# Shaping a nanobody against guanylate kinase

The surface this nanobody covers on Carnobacterium guanylate kinase is built mainly from helices and a short strand, with hydrophobic side chains set among acidic ones. All structures and binding effects here are computed, and none has been tested experimentally.

Target sequence: MGIEQNKVILVLVGVSGSGKTTLANALEKTGIPKLVTTTTRPKREGEVEGLDYYFREMTEMSNIAFIENSLYNHYLYGLTVDTVEKGLDFHDVMSVVLDKNGAAALKEVNPFYTKIIYLHISEDEIQKRMEKRGDSLESIQQRLAFARETNEFEAPVETDLTLPVQDVEKSVECILSFIKNGLQ

Starting nanobody: EVQLVESGGGLVQAGGSLRLFCAASGFIVSLNSMSWLRQAPGKRREWVALITSKGRTIYADSVKDRFTISRDNAKNTVSLQMNSLKPEDTAIYFCARGLPFRRRDDRDNSKYWGQGTQVTVSS

Here is the predicted structure of the unmutated complex.
Amino acid sequence: MGIEQNKVILVLVGVSGSGKTTLANALEKTGIPKLVTTTTRPKREGEVEGLDYYFREMTEMSNIAFIENSLYNHYLYGLTVDTVEKGLDFHDVMSVVLDKNGAAALKEVNPFYTKIIYLHISEDEIQKRMEKRGDSLESIQQRLAFARETNEFEAPVETDLTLPVQDVEKSVECILSFIKNGLQ
Amino acid sequence: EVQLVESGGGLVQAGGSLRLFCAASGFIVSLNSMSWLRQAPGKRREWVALITSKGRTIYADSVKDRFTISRDNAKNTVSLQMNSLKPEDTAIYFCARGLPFRRRDDRDNSKYWGQGTQVTVSS
Repeated sequence: MGIEQNKVILVLVGVSGSGKTTLANALEKTGIPKLVTTTTRPKREGEVEGLDYYFREMTEMSNIAFIENSLYNHYLYGLTVDTVEKGLDFHDVMSVVLDKNGAAALKEVNPFYTKIIYLHISEDEIQKRMEKRGDSLESIQQRLAFARETNEFEAPVETDLTLPVQDVEKSVECILSFIKNGLQ
Repeated sequence: EVQLVESGGGLVQAGGSLRLFCAASGFIVSLNSMSWLRQAPGKRREWVALITSKGRTIYADSVKDRFTISRDNAKNTVSLQMNSLKPEDTAIYFCARGLPFRRRDDRDNSKYWGQGTQVTVSS
């Protein structure tokens, strides 16, 4: 492999509650912008176009070029070609939170710049976190069942780096070291 | 060795149709995402169409409903059917593995792109 030293898209993957969004926000504070995903869900109060999502109408669906998308509660969610293209035009390093299917789709389309970072946490540990947070027993059991059904406790096959769920600043340091060492 | 060879370009009147072909060697088209890009004189190379390994197709807004990307797994080729051509479609068209994003300084172009085929649409 030749040296592709200037561009990387960090794809953060892990079970719900593993801290993916917290890590993405921490990476952003170091100068690694987040790629903003697109949804056809209506914008909610407090959400900001271009920060939380790009909000589009369902009637525009045929004009939205998703690299991957999921239909959830009758709305589309996904990462668009335009967003990735513009991100790579303006930045050398960026991050995005995707599920396993989205990560695989982006890696298939863009294998040379896409690095999948899996945040590993045991089922027992995630349950403890949800209990400490005050989640109801019903909600916890539903989330754990979903995570088991979707194999979210195991890294995707094409994972480039597995990190334990840990102090966010340590995870940032590991990722920055990973980028600096040039997995080209 | 990976090679991509585009063909099928030419001069066509506005409103006409043209079909481009991309012959691939050194890899299996059906196991990869494949794309078409174009570059008009004095402009940046822009993405036009993508077909994923699973057969899903995605198009840039400017060509949607006019262009169709497809592949022929037996011949290991990708094609682009271009209908309702406009003078603005005049460009060199390139076939690529994956979706090489617009980068003005990509020095490894030859690994991912063919040499291109000229399409000229006259009014």

Numbering runs sequentially along each chain, without an antibody scheme. Every swap is in the binder.

## Step 1: N32D+P100G+F101P

Problem: In CDR3, F101 rests on target L88, while P100, like N32 in CDR1, has no stable partner. Would N32D+P100G+F101P be a gain or a loss for binding?

Solution: A predicted gain, and all three swaps carry forward. The new residues only graze target P111, F112 and Y113, but the binder shifts: its W47 meets target E85, and its R103 leaves target K7. Less repulsion between positive charges may help, though no single swap can take credit.

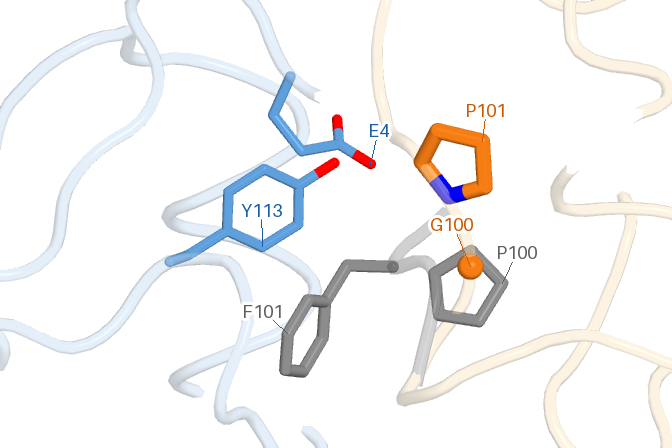
F101P and P100G near target E4 and Y113, with old side chains overlaid in gray, new ones orange and target residues blue. Throughout, dashed lines are the polar contacts of just the one model drawn; only those that persist from model to model count as bonds in the text.

## Step 2: D32G+S33M

Problem: In CDR1, D32 brushes target P111 and F112, while S33 sits against target V109 and hydrogen-bonds to its backbone. Does D32G+S33M enhance affinity over the best design so far?

Solution: No, predicted affinity is greatly diminished, and no reliable binding arrangement emerges. Methionine lacks serine's hydroxyl and may be too long here, although glycine could also loosen the loop.

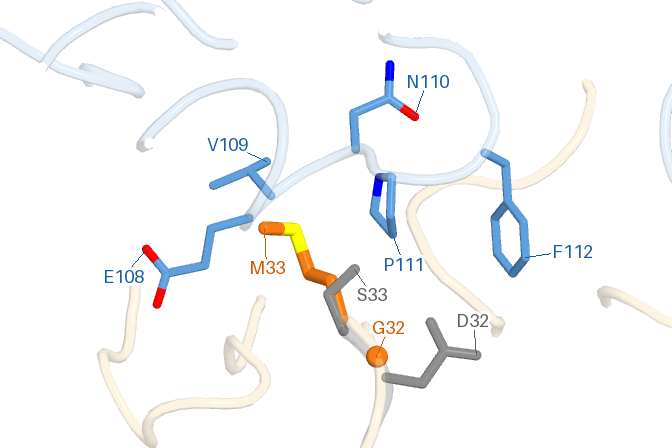
S33M and D32G, overlaid on the earlier pose beside target E108 through F112.

## Step 3: T52Y

Problem: T52 in CDR2 lies against target E108 and hydrogen-bonds to it. Is T52Y an improvement?

Solution: No, it is a large predicted setback, with no convincing docked position. The likely reason is size: a tyrosine ring cannot hold its hydroxyl where compact threonine does.

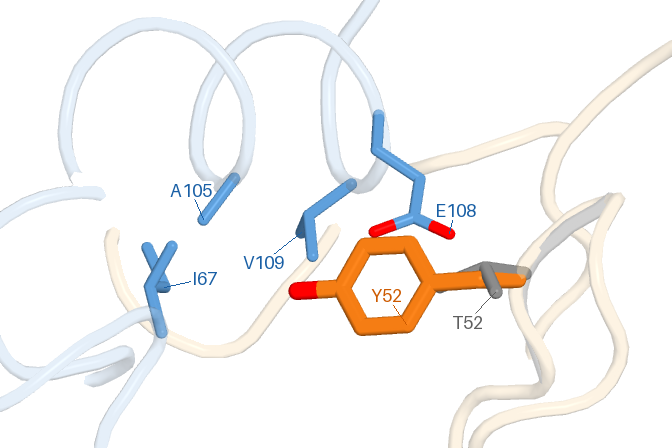
T52Y, overlaid on the earlier pose near target I67, A105, E108 and V109.

## Step 4: I28T

Problem: I28 in CDR1 makes no lasting target contact. How does I28T affect recognition?

Solution: Predicted recognition improves, and the swap stays. Threonine also makes no lasting contact, while binder R56 trades a salt bridge with target E108 for a hydrogen bond to the backbone of target F66. These contacts do not clearly explain the gain.

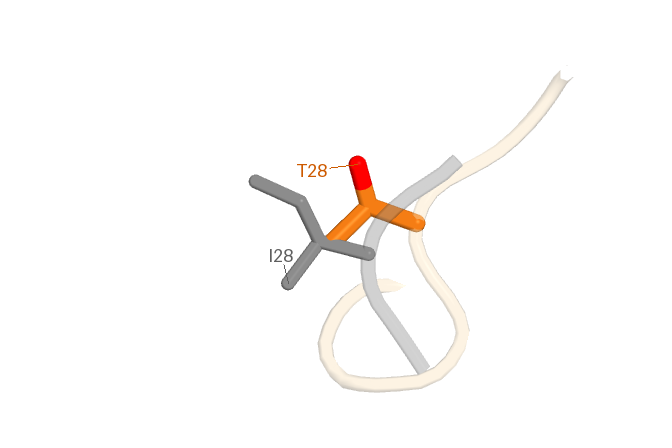
I28T, with no target residue near enough to draw.

## Step 5: L50D+D106G

Problem: L50 in CDR2 presses against target V109, while D106 in CDR3 has no regular partner. Should we expect L50D+D106G to boost binding?

Solution: No, expect a steep decline, with no dependable modelled complex. Burying a charge against valine is probably costly, though that swap is not tested alone.

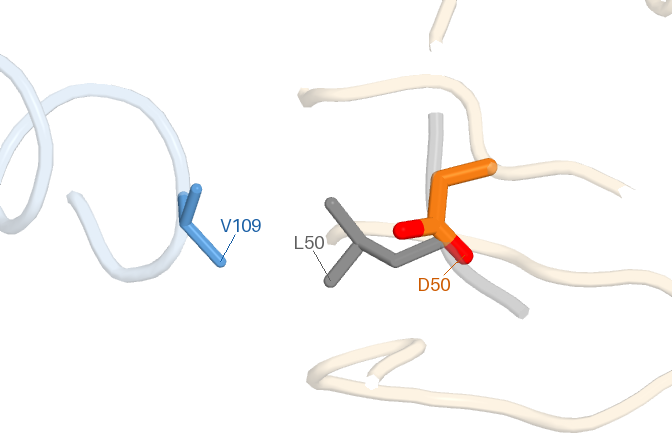
L50D beside target V109.

## Step 6: R102S

Problem: R102 in CDR3 forms salt bridges with target E85 and D89 and leans on target L88. If the binder carried R102S, would binding get stronger?

Solution: No, predicted binding stays about the same, so arginine remains. Serine hardly reaches the target, but binder R103 and R104 engage target D89 through a salt bridge and a hydrogen bond, plausibly compensating.

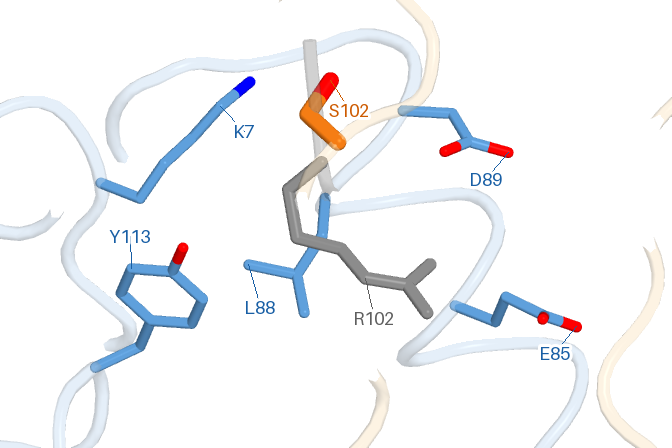
R102S among target K7, E85, L88, D89 and Y113.

## Step 7: S33R+T52H+L99F

Problem: S33 and T52 hydrogen-bond to target V109 and E108 respectively, and L99 in CDR3 contacts target V84. Would S33R+T52H+L99F be a gain or a loss?

Solution: A heavy predicted loss, leaving the binder's placement uncertain. All three side chains grow, which suggests crowding without identifying a culprit.

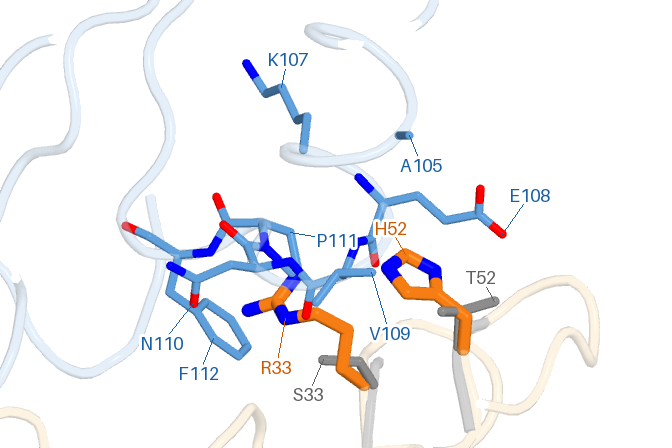
S33R and T52H, overlaid on the earlier pose near target A105 and K107 through F112.

## Step 8: R103S+D108G

Problem: In CDR3, R103 just brushes target N6, and D108 has no consistent contact. Does R103S+D108G enhance affinity?

Solution: Yes, predicted affinity is enhanced, making this the best design so far. S103 hydrogen-bonds to target D89 through both side chain and backbone. Binder L99 also reaches target I67 and V81, and its backbone bonds to target N110. The pair may let CDR3 settle closer.

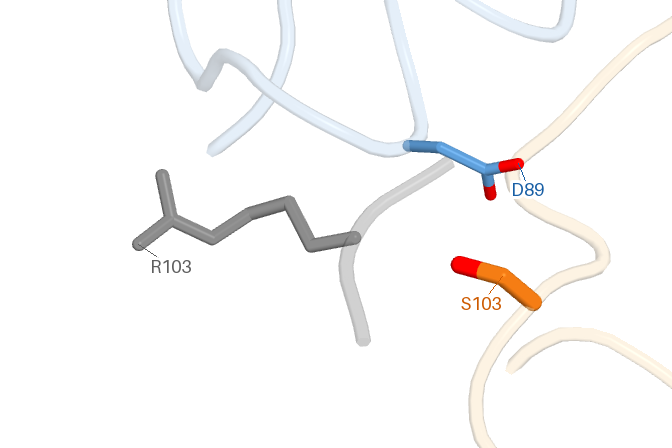
R103S beside target D89, with the old binder overlaid on the new pose.

## Step 9: D32V+S33T

Problem: D32 grazes target P111, and S33 bonds to the backbone of target V109. Is D32V+S33T an improvement?

Solution: No, it is predicted to be far worse. V32 finds no stable partner, and T33 bonds to the backbone of target E108 instead. The binder shifts, and its L99 loses the bond to target N110. Even an extra methyl may crowd position 33, though losing aspartate could also matter.

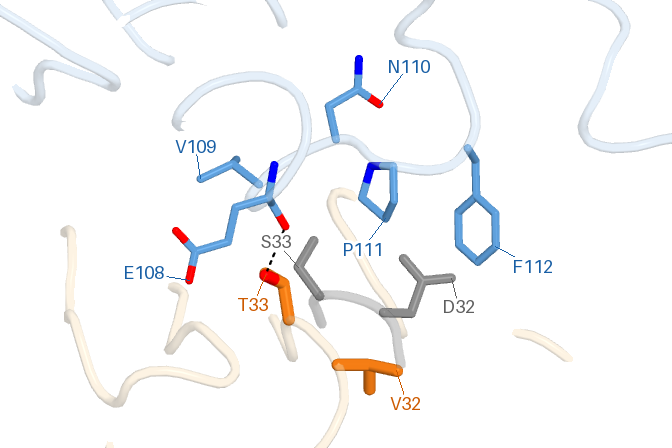
S33T and D32V beside target E108 through F112.

## Step 10: S33F+R97V

Problem: S33 nestles against target V109, and R97 in CDR3 lies on target F112. What does S33F+R97V do to recognition?

Solution: Predicted recognition suffers badly, and no credible complex results. Phenylalanine probably overfills serine's space, while valine may be too short to reach target F112.

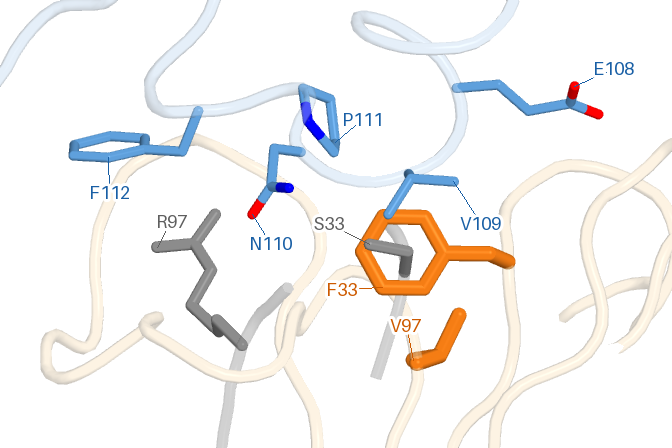
S33F and R97V near target E108 through F112.

## Step 11: D32G+P101R

Problem: D32 lightly touches target P111, and P101 now rests against target K7, L88 and D89. Should we expect D32G+P101R to boost binding?

Solution: No, expect a sharp decline. R101 gains a salt bridge with target D89 but approaches the target's positive K7, and G32 makes no firm contact. Binder L99 loses target I67 and N110. Repulsion and loop rearrangement may outweigh the new bonds.

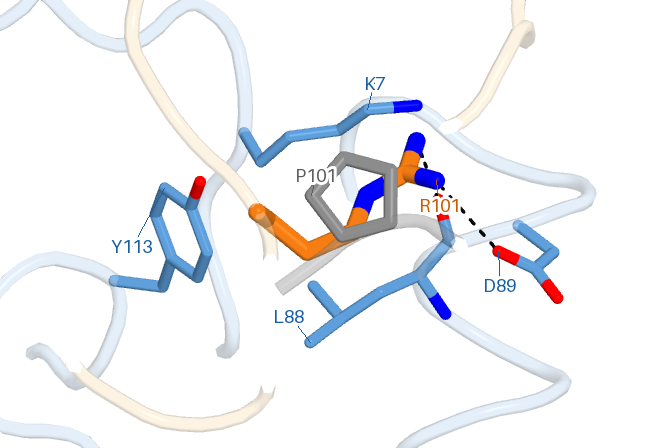
P101R near target K7, L88, D89 and Y113, with the old binder overlaid.

## Step 12: D32N+P101F

Problem: D32 skims target P111, and P101 contacts target K7, L88 and D89. If the binder carried D32N+P101F, restoring both starting residues, would binding strengthen?

Solution: No, it is predicted to weaken greatly. F101 lies on target L88 and Y113, and N32 grazes target F112. Binder L99 loses target I67, and binder R102 loses its bridge to target D82, suggesting a displaced CDR3.

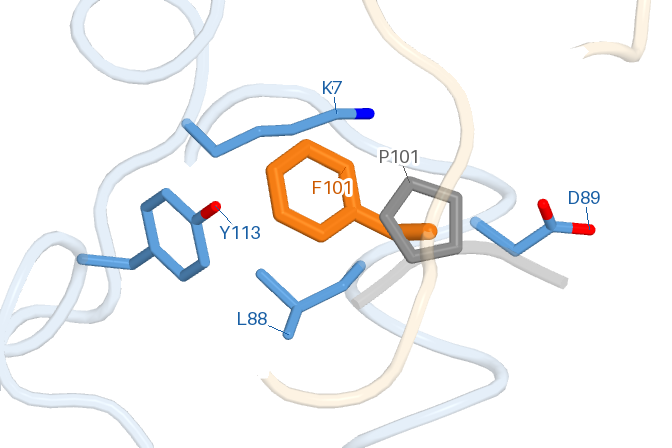
P101F among target K7, L88, D89 and Y113.

## Step 13: K54R+L99H+P101N

Problem: K54 in CDR2 touches target E108, L99 sits among target I67, V81, V84, E85 and V109, and P101 meets target L88. Would K54R+L99H+P101N be a gain or a loss?

Solution: A large predicted loss, without a trustworthy binding arrangement. Polar histidine in a mostly hydrophobic hollow is a plausible cause, but the other swaps may contribute.

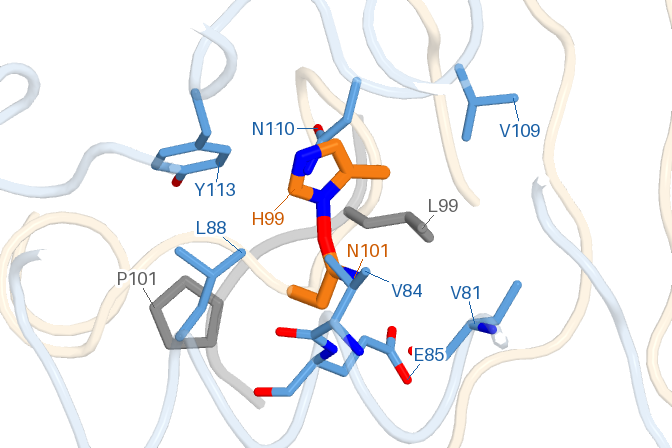
L99H and P101N, overlaid on the earlier pose near target V81, V84, L88 and V109.

## Step 14: L50V+R56H+P101Y

Problem: L50 contacts target V109, R56 in CDR2 bonds to the backbone of target F66 and I67, and P101 touches target L88. Does L50V+R56H+P101Y enhance affinity?

Solution: No, predicted affinity is much diminished, and the binder finds no clear placement. The shorter valine and histidine may fail to reach CDR2's partners.

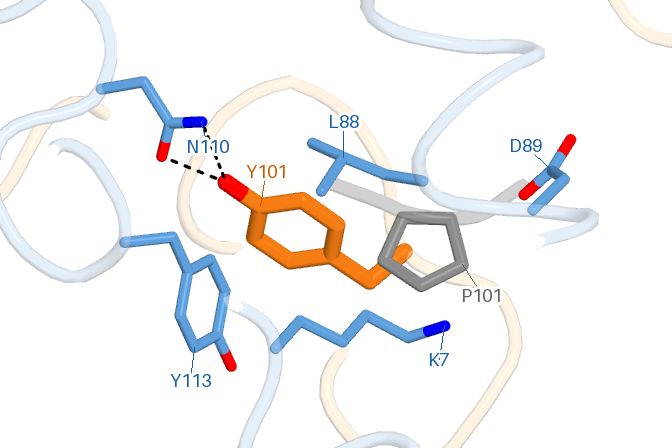
P101Y near target K7, L88, D89, N110 and Y113.

## Step 15: L99N

Problem: L99 fills the hollow lined by target I67, V81, V84, E85 and V109. Is L99N an improvement?

Solution: No, it is a major predicted setback. Asparagine keeps only the contact with target E85. Since it is polar and only somewhat smaller than leucine, this lone swap points to a need for hydrophobic packing.

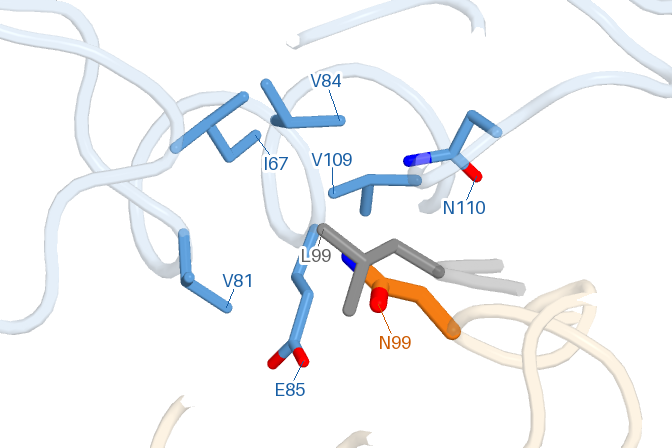
L99N among target I67, V81, V84, E85, V109 and N110.

## Step 16: P101Y

Problem: P101 sits against target K7, L88 and D89. How does P101Y alone affect recognition?

Solution: Predicted recognition looks essentially the same, so proline stays. The binder shifts, and tyrosine bonds to target N110 and lies against target F112 and Y113. This may offset binder L99 losing target I67 and V81. Tyrosine alone therefore seems unlikely to explain step 14.

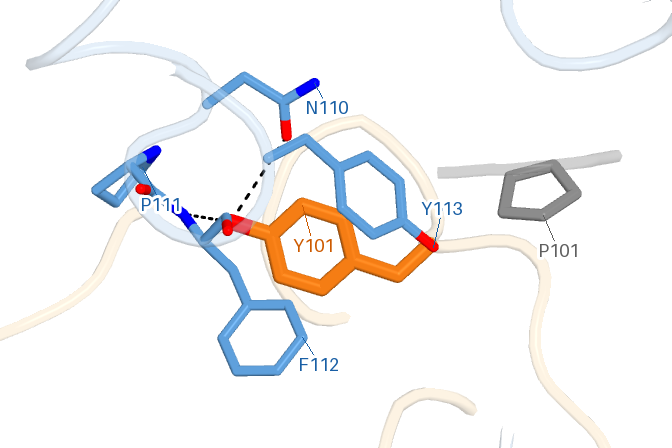
P101Y beside target N110 through Y113, with the old binder overlaid.

## What this target wants

The best design overall comes from step 8 and carries I28T+N32D+P100G+F101P+R103S+D108G. Its predicted binding is far better than the starting nanobody's.

Final sequence: EVQLVESGGGLVQAGGSLRLFCAASGFTVSLDSMSWLRQAPGKRREWVALITSKGRTIYADSVKDRFTISRDNAKNTVSLQMNSLKPEDTAIYFCARGLGPRSRDDRGNSKYWGQGTQVTVSS

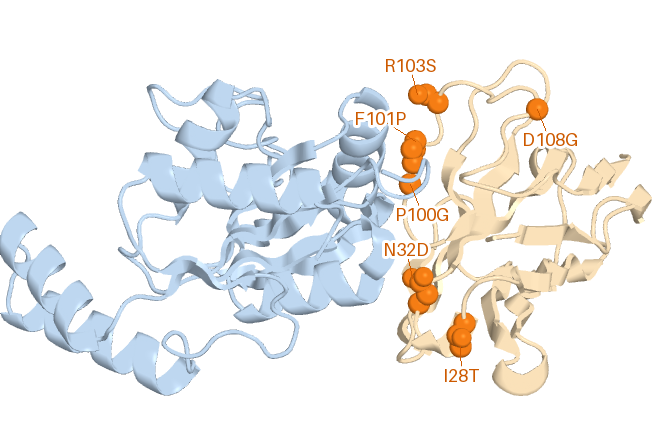
The final complex, with the target pale blue, the binder pale orange and side chains changed from the start as orange spheres.

The predictions favor a hydrophobic center, with binder L99 in the target's hollow, L50 on target V109 and framework W47 across target A65, V81 and E85. Around it they favor small hydrogen-bonding residues: binder S33, T52 and S103, facing target V109, E108 and D89 respectively. Binder R56 reaches the backbone of the target's strand.

Binder position 101 accepts proline or tyrosine, and position 102 tolerates serine, at least while R103 is present. The predictions disfavor asparagine at 99 and tyrosine at 52. From combined swaps, and so less certainly, they also warn against enlarging S33, putting a charge at 50 or replacing D32.